# A minibinder against a helical face of PhoU

The surface covered by this binder lay near the C-terminus of PhoU, the phosphate-specific transport system accessory protein from an Actinomycetes bacterium. It comprised two helices and their connecting loop, with hydrophobic side chains bordered by charged ones.

Target sequence: MRKIFHDELKLVKKDILKMGVLVEQRIHNAINALVNDDLASAEEVVKGDDDIDKFYIDLEANSMRLLATQSPVAKDLRFIYSVLFVTIHLERMGDLASNIASMVSKASGGPRLENMLGIIQEMGVLSSKIVHSSLEAFDKKDLELAKRLPEMDEPIDNLFKLFFKELVNQAGNEETVDAASNMVLAARYVERIADHAVDIGERVNFLVTGQL

Starting binder, 70 residues: NNDDDSPEGRAAFDEMAKDILLDLIGVVPPSANLRYFIEFFMKKPGMTADSRKVVMDRLKQAEAEAAAAQ

Folding the sequences together gives this model.
């Protein structure tokens, strides 16, 4: 009985980590589609959201079933609650990646603001690293890694400030201002993905210590 | 996404757009280019008159502060 419950907790963790891999891939594909003006890839990102939604539904249902049938206490209760929290953030990151991919059609046919796209690509690399690290910290209960996530976010904040300076340089002209406005929306979505990953890291502290 | 036209979707875009412009004003010194971009961006569908006023009041404040520092 307790072995079967422990095995079910392992399966829940395996499934949320699989969901995490799908979200990481979606983020990567969305940003590359934007940088490369790849409408076909962007369409695939938007259509592929169903897999993440299925993981979300299944993880929620399984977590609720375990709560209802197993009366978990202490660390096992904290784990199941943390899975629900992490699942919500992963689903929101998937939505943000789809929003980035949706910007590809808005940017298509307009001027390519290469400096701004370069900053977005760099922010994307850093955001993806934070997402990956947040899931690793969750998987391994690594408090030290989780505590470093806000520091890993600081270069993204600095890139966003640089992005704003480039935005003003590009935006003084009727030919480029619309493209610049679309790029600032994309940059904001990338920043929000990183924010969600930092929030996942904060949940690792609760998982390990019981304190938020 | 399909919920962009809902009251909730419009409110979410309004808040995000306002926050982007307030952050921009906080990072970049006032200039003709900054004012032009802000005025262009505020014409996007989904920003409320209240959010536009908040942004413009903040921009005018930043412009006045920059002028006083010269």
């Amino acid at each position: 009985m307790r072995k079967i419950f422990h095995d079910e907790l392992k399966l829940v963790k395996k499934d949320i980590l699989k969901m995490g891999v799908l979200v990481e891939q979606r983020i990567h594909n969305a940003i590359n589609a934007l940088v490369n003006d790849d409408l076909a890839s962007a369409e695939e990102v938007v259509k592929g959201d169903d897999d993440i939604d299925k993981f979300y539904i299944d993880l929620e249902a399984n977590s609720m079933r375990l709560l209802a049938t197993q009366s978990p206490v202490a660390k096992d209760l904290r784990f199941i609650y943390s899975v629900l929290f992490v699942t919500i953030h992963l689903e929101r990151m998937g939505d943000l990646a789809s929003n980035i991919a949706s910007m590809v059609s808005k940017a298509s046919g307009g001027p390519r603001l290469e400096n701004m796209l370069g900053i977005i690509q760099e922010m994307g690399v850093l955001s993806s690293k934070i997402v990956h690290s947040s899931l690793e910290a969750f998987d391994k209960k690594d408090l030290e890694l989780a505590k470093r996530l806000p520091e890993m976010d600081e270069p993204i904040d600095n890139l966003f400030k640089l992005f704003f300076k480039e935005l003003v340089n590009q935006a003084g002209n009727e030919e480029t201002v619309d493209a610049a406005s679309n790029m600032v929306l994309a940059a904001r979505y990338v920043e929000r993905i990183a924010d969600h990953a930092v929030d996942i890291g904060e949940r690792v502290n609760f998982l390990v210590t019981g304190q938020l | 996404n399909n919920d962009d036209d809902s009251p909730e979707g419009r409110a979410a875009f309004d808040e995000m757009a306002k926050d982007i412009l307030l952050d921009l004003i906080g990072v970049v010194p006032p200039s003709a280019n900054l004012r032009y971009f802000i005025e262009f961006f505020m014409k996007k569908p989904g920003m409320t008159a209240d959010s536009r006023k908040v942004v413009m009041d903040r921009l005018k404040q930043a412009e006045a502060e920059a002028a006083a520092a010269q």

Nothing here was measured; every structure and every effect on binding is a prediction.

The binder's first helix lay against target F164 and R188, while its second ran from V168 across the loop to S181 and L185. Each round altered the working design, meaning the best one so far.

## Round 1: D23F+F40Y

Relative to the working design, D23F+F40Y made a poorer predicted binder. Binder D23, in the first helix, had formed a salt bridge with target R188; phenylalanine gave that up, keeping F164 and reaching F160. In the second helix, Y40 hydrogen-bonded to target D178 but lost S181. The new contacts apparently did not repay the losses.

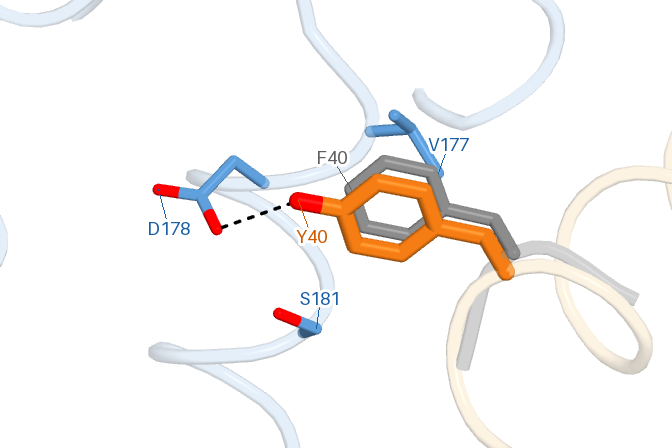
F40Y beside target V177, D178 and S181, with the old side chain gray, the new one orange and target residues blue. In every panel, a dashed line is a polar contact in that particular model; the text follows the consensus of the predictions, so the two can differ.

## Round 2: I20H+N33S

Modeling suggested that, upon I20H+N33S, the binder lost much of its affinity, and no reliable complex emerged. Binder I20 had rested against target V184 and R188, and N33 had hydrogen-bonded to the V168 backbone. Histidine may have been too polar for the first site, or serine too short for the second.

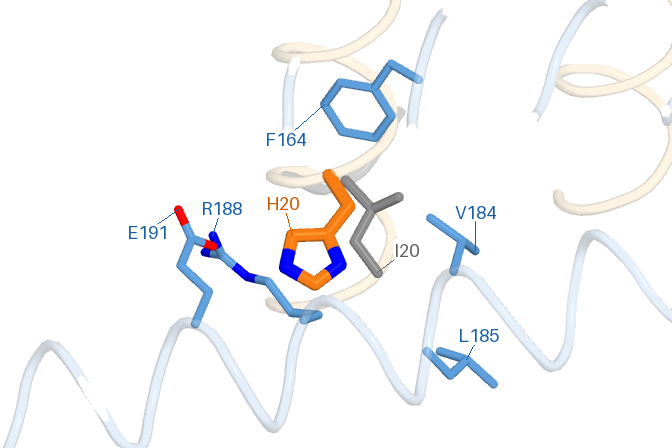
I20H overlaid on the earlier pose, near target F164, V184 and R188.

## Round 3: L24F+F41L

L24F+F41L was predicted to weaken binding severely, leaving the placement uncertain. Binder L24 had met target F164 and L167, while F41 covered S181, V184 and L185. Both stayed hydrophobic, so shape was the likely problem, whether crowding at 24 or a gap at 41.

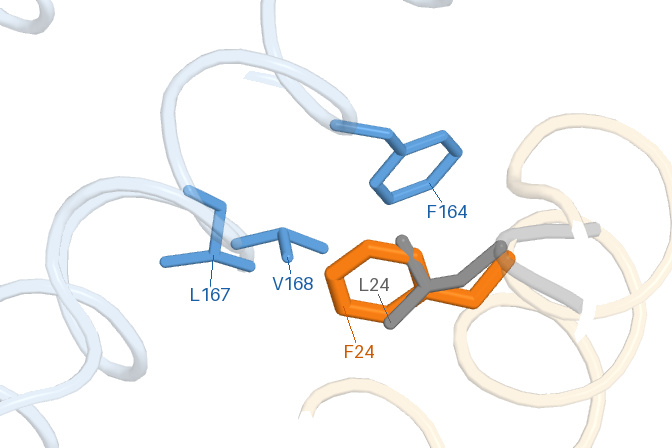
L24F with target F164, L167 and V168.

## Round 4: F13A+V28L

Our model estimated that F13A+V28L diminished binding. In the binder's loop, L28 touched the same target residues as valine had: F164, K165 and V168. Alanine lost F13's glancing contact with target L185. New salt bridges from binder D19 to R192 and K44 to D178 evidently did not compensate.

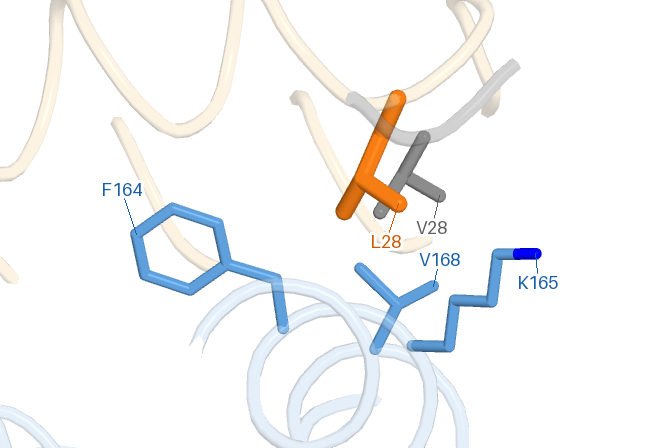
V28L with target F164, K165 and V168.

## Round 5: N33Y+F37Q

Were the binder to take on N33Y+F37Q, the expected result would be a large loss of binding. No dependable pose was found. Binder F37 had nestled among target L167, A171, V177, A180 and S181, a largely nonpolar pocket probably ill suited to glutamine. Tyrosine also removed the amide that had bonded to the V168 backbone.

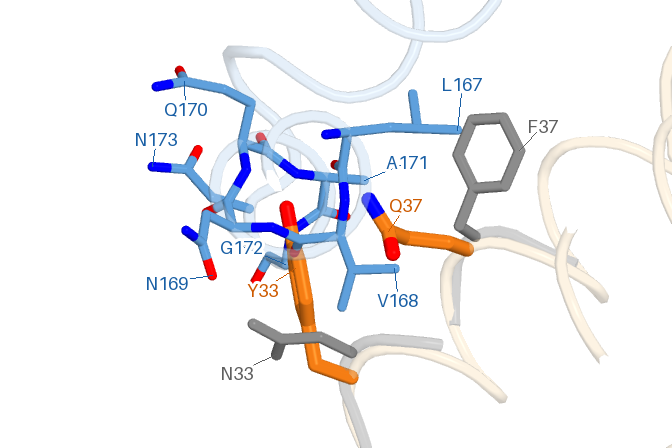
F37Q and N33Y overlaid on the earlier pose, near target L167, V168, A171 and G172.

## Round 6: D23E+F40R

In the modeled complex, D23E+F40R was roughly affinity-neutral. Binder E23 kept the R188 salt bridge and reached F160, but approached the like-charged target E191. R40 paired with target D178, while binder K44 lost its hydrogen bond to S181. Gains and losses may have canceled.

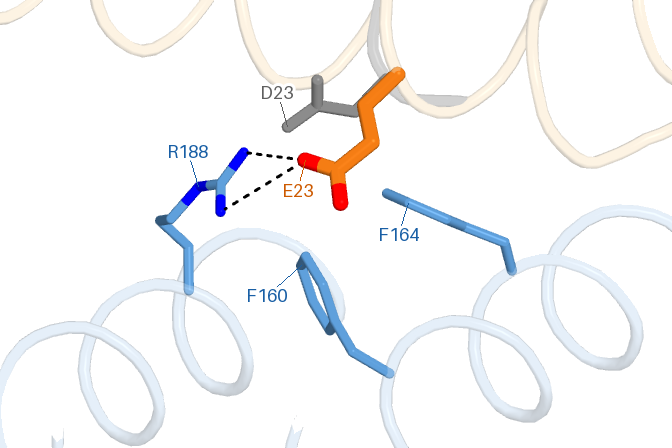
D23E with target F160, F164 and R188.

## Round 7: F37Q+F41Y

Compared with the working design, F37Q+F41Y gave a far poorer predicted binder, with no trustworthy pose. Glutamine again replaced the ring in the pocket, and tyrosine added a hydroxyl near target V184 and L185. Burying unpartnered polar groups is costly, which could explain trouble at either position.

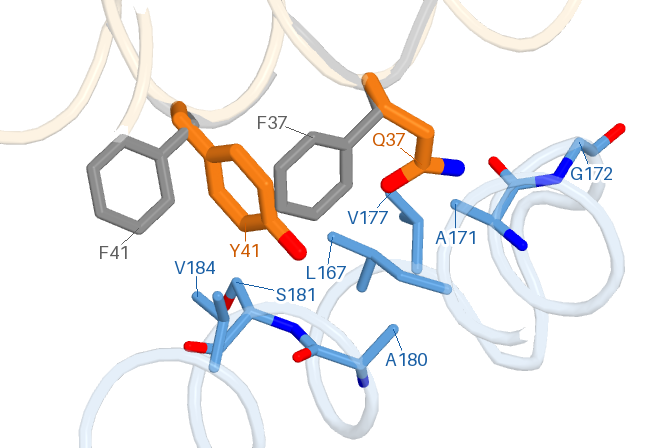
F41Y and F37Q overlaid on the earlier pose, near target L167, A171, S181 and V184.

## Round 8: D23M+F40H

With D23M+F40H, modeling suggested, the binder roughly retained its affinity. M23 lay along target F160, F164 and R188 without a salt bridge, so a charge there seemed dispensable. H40 kept target V177 and hydrogen-bonded to D178, although binder K44 again let go of S181.

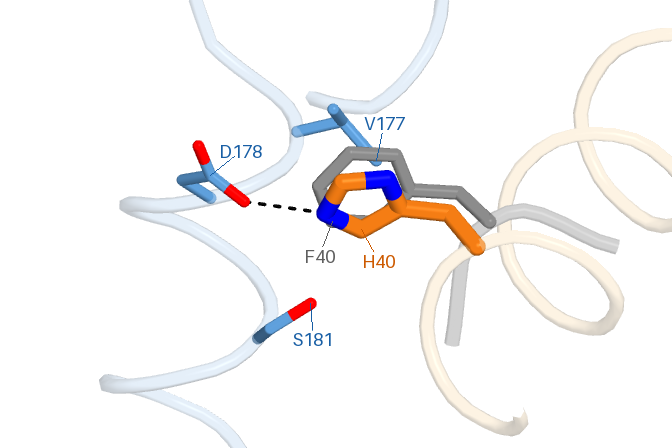
F40H with target V177, D178 and S181.

## Round 9: L34M+F37R

L34M+F37R sharply weakened predicted binding, and the binder could not be placed reliably. Methionine was a mild substitute for the leucine against target V168. Arginine, which brought a charge to F37's nonpolar pocket, was the likelier culprit.

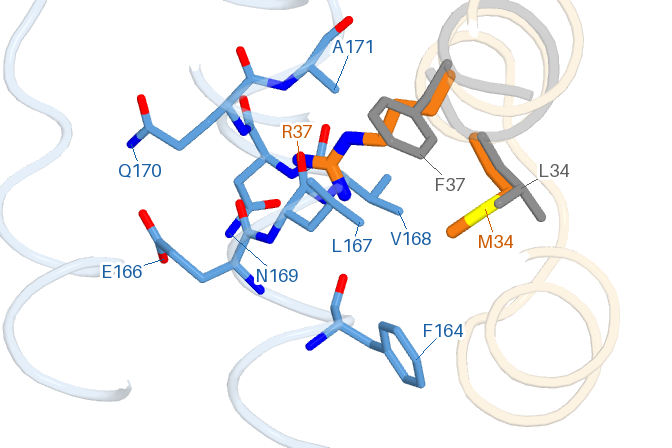
F37R and L34M overlaid on the earlier pose, near target L167, V168 and A171.

## Round 10: L34Y+F37I

By our model's estimate, L34Y+F37I greatly diminished binding, again without a credible pose. Isoleucine was nonpolar but may not have filled the pocket as a flat ring did. Tyrosine could equally have been too bulky beside target V168.

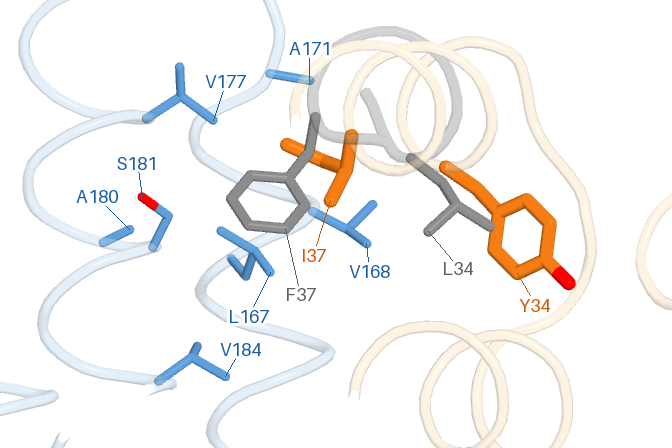
F37I and L34Y with target L167, V168, A171 and V177.

## Round 11: G46N+T48S

Adopting G46N+T48S was predicted to improve binding, and this became the working design. Neither binder loop position touched the target steadily, before or after. Binder F13 settled more firmly against target L185, perhaps through an indirect shift, but the contacts offered no clear explanation.

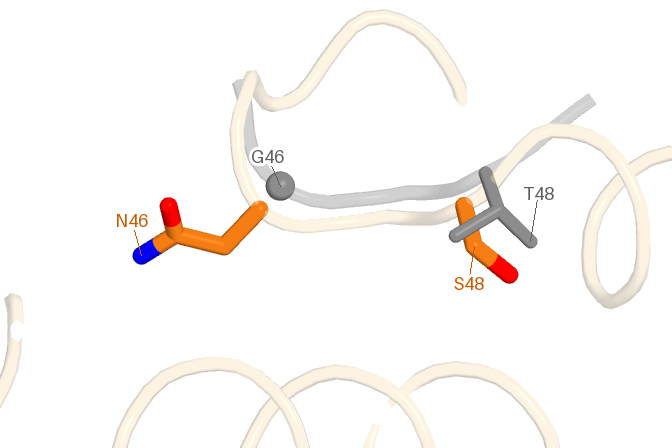
G46N and T48S, with no target residue close enough to draw.

## Round 12: L34P+F40L

L34P+F40L was, in the model, strongly affinity-reducing. P34 only grazed target V168, and L40 traded D178 and S181 for E174 while keeping V177. Binder N33 lost its hydrogen bond and its contact with G172, and L24 lost L167. Proline, lacking a backbone NH, may have distorted the second helix.

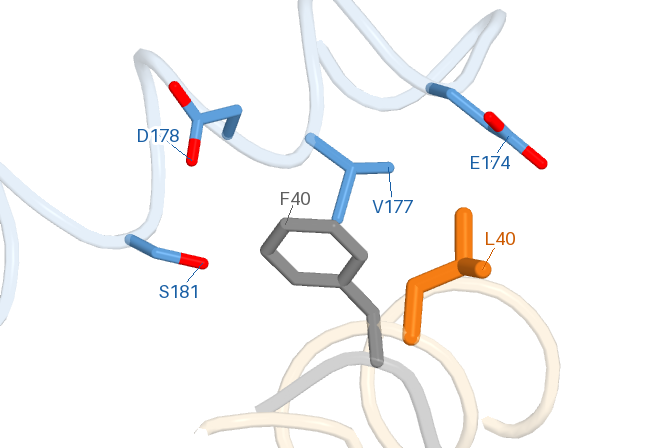
F40L with target E174, V177, D178 and S181.

## Round 13: L24I+L34I

Against the working design, L24I+L34I yielded a poorer predicted binder. I24 still met target F164 and L167, and I34 still met V168, while target V184 passed from binder F41 to F37. The contacts explained little, though β-branched side chains generally suit helices less well than leucine.

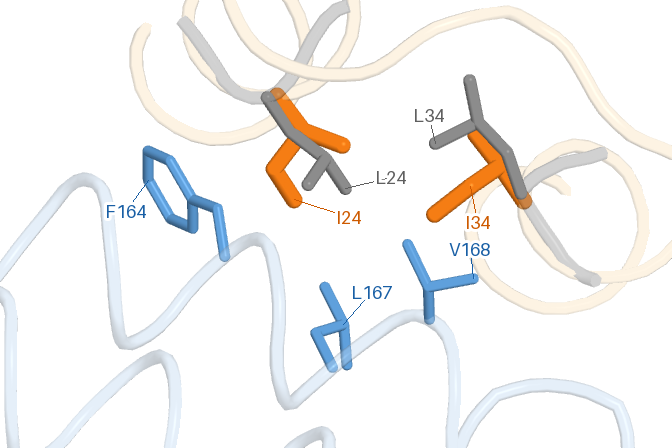
L24I and L34I with target F164, L167 and V168.

## Round 14: F13L+V27I

Modeling indicated that, upon F13L+V27I, the binder lost affinity. At the end of the first helix, I27 kept valine's contacts with target K161 and F164, but L13 no longer held L185. Binder N33 also lost G172, and F37 lost A180, despite a new K44 salt bridge to D178. As in round 4, a smaller residue at 13 may have lacked reach.

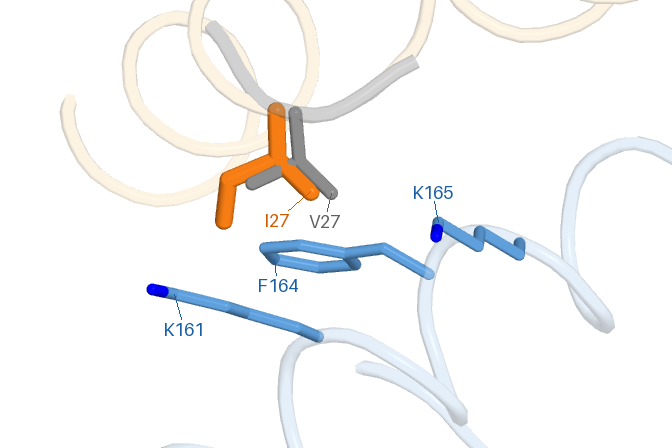
V27I with target K161, F164 and K165.

## Round 15: F13I+K44L

F13I+K44L was predicted to weaken binding greatly. I13, too, fell away from target L185. Binder K44 had hydrogen-bonded to target S181, whereas leucine merely brushed S181 and D178. A purely nonpolar side chain was probably a poor match for that polar edge.

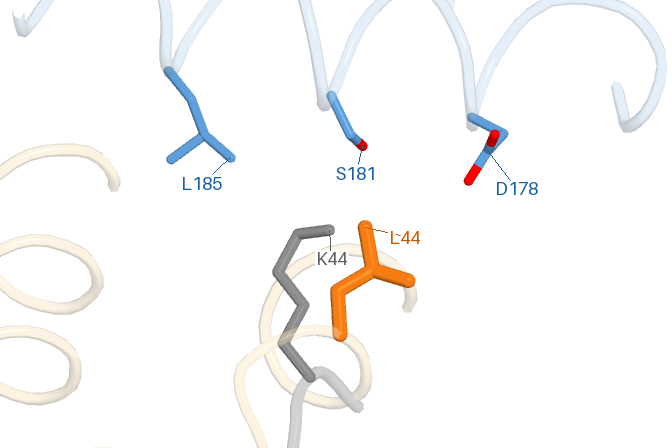
K44L with target D178, S181 and L185.

## Round 16: L34M+F40H

Our model estimated that L34M+F40H boosted binding, and both changes were carried forward. M34 kept the contact with target V168, making arginine look more responsible for round 9. H40 stayed against V177 and hydrogen-bonded to D178, and binder Y36 gained a hydrogen bond to the E174 backbone. Histidine plausibly suited this half-polar site, but it had been part of a neutral pair in round 8, so neither change earned sole credit.

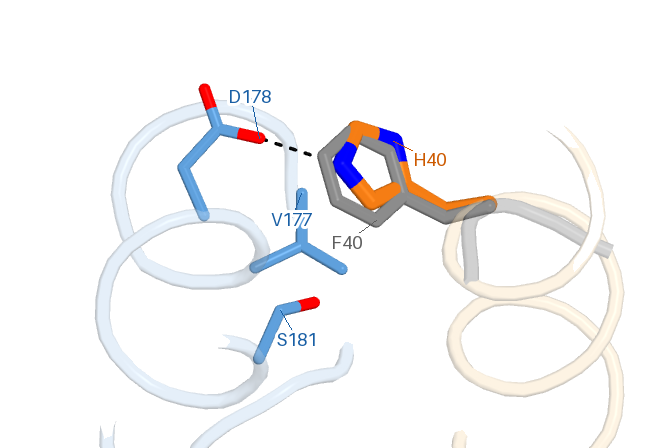
F40H with target V177, D178 and S181.

## Round 17: D23Q+P45Q

Were the binder to acquire D23Q+P45Q, the predicted result would be better binding, so this became the working design. Q23 kept target F164 and exchanged the R188 salt bridge for a hydrogen bond. Q45 lightly touched S181 and L185, where proline had made no steady contact. Binder I20 gained F164, and K44 formed a salt bridge with D178. Removing proline may have let the end of the second helix settle.

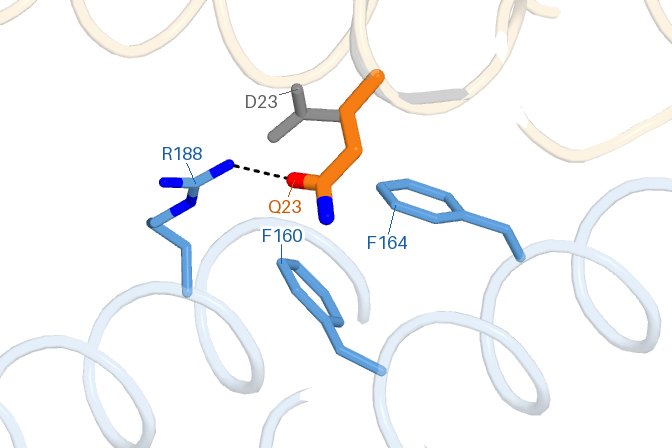
D23Q with target F160, F164 and R188.

## Round 18: L24W+N33V

For the modeled complex, L24W+N33V was a strongly affinity-reducing pair. W24 added target L167, V168 and a hydrogen bond to the F164 backbone, but binder V28 lost V168 and F41 lost V184. V33 reached A171 yet could not hydrogen-bond to V168 as asparagine had. Tryptophan's bulk may have displaced its neighbors, or the missing bond may have loosened the second helix.

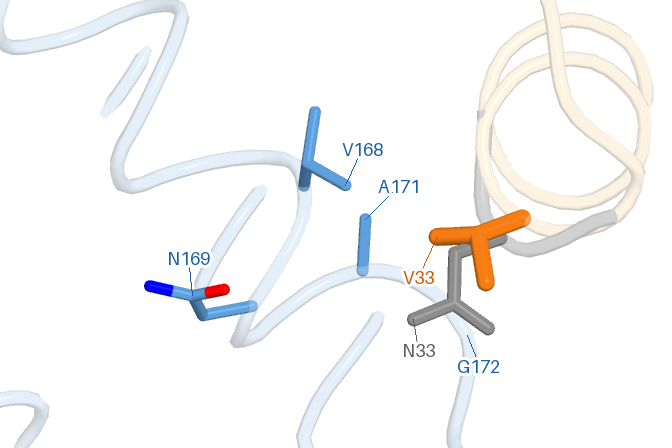
N33V with target V168, N169, A171 and G172.

## The final design

The best design was that of round 17, carrying D23Q+L34M+F40H+P45Q+G46N+T48S. Its predicted binding was far better than that of the starting binder, and its interface was modeled with confidence.

Final sequence: NNDDDSPEGRAAFDEMAKDILLQLIGVVPPSANMRYFIEHFMKKQNMSADSRKVVMDRLKQAEAEAAAAQ

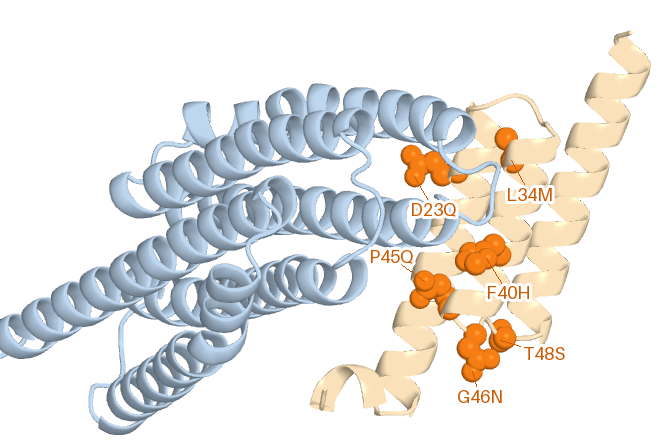
The final complex, with the target pale blue, the binder pale orange and side chains that differ from the start as orange spheres.

## What this target wants

Because changes came in pairs, preferences at single positions remained inferences. The predictions favored a closely fitted hydrophobic center: binder F37 among target L167, A171 and A180, F41 over V184 and L185, and F13 reaching L185. Binder I20, L24, V27 and V28 surrounded target F164, with M16 against R188 and Y189, methionine at 34 against V168, and Y36 along the target's loop.

Around the rim, they favored polar partners: binder N33 for the target's V168 backbone, glutamine at 23 for R188, and histidine at 40 and lysine at 44 for D178. Positions 23 and 40 accepted several kinds of side chain.

The predictions argued against replacing F37 or N33, shrinking F13, and putting larger rings at 24, proline at 34 or leucine at 44. Even conservative hydrophobic swaps mostly fared poorly, suggesting that this surface asks for shape as much as for nonpolar character.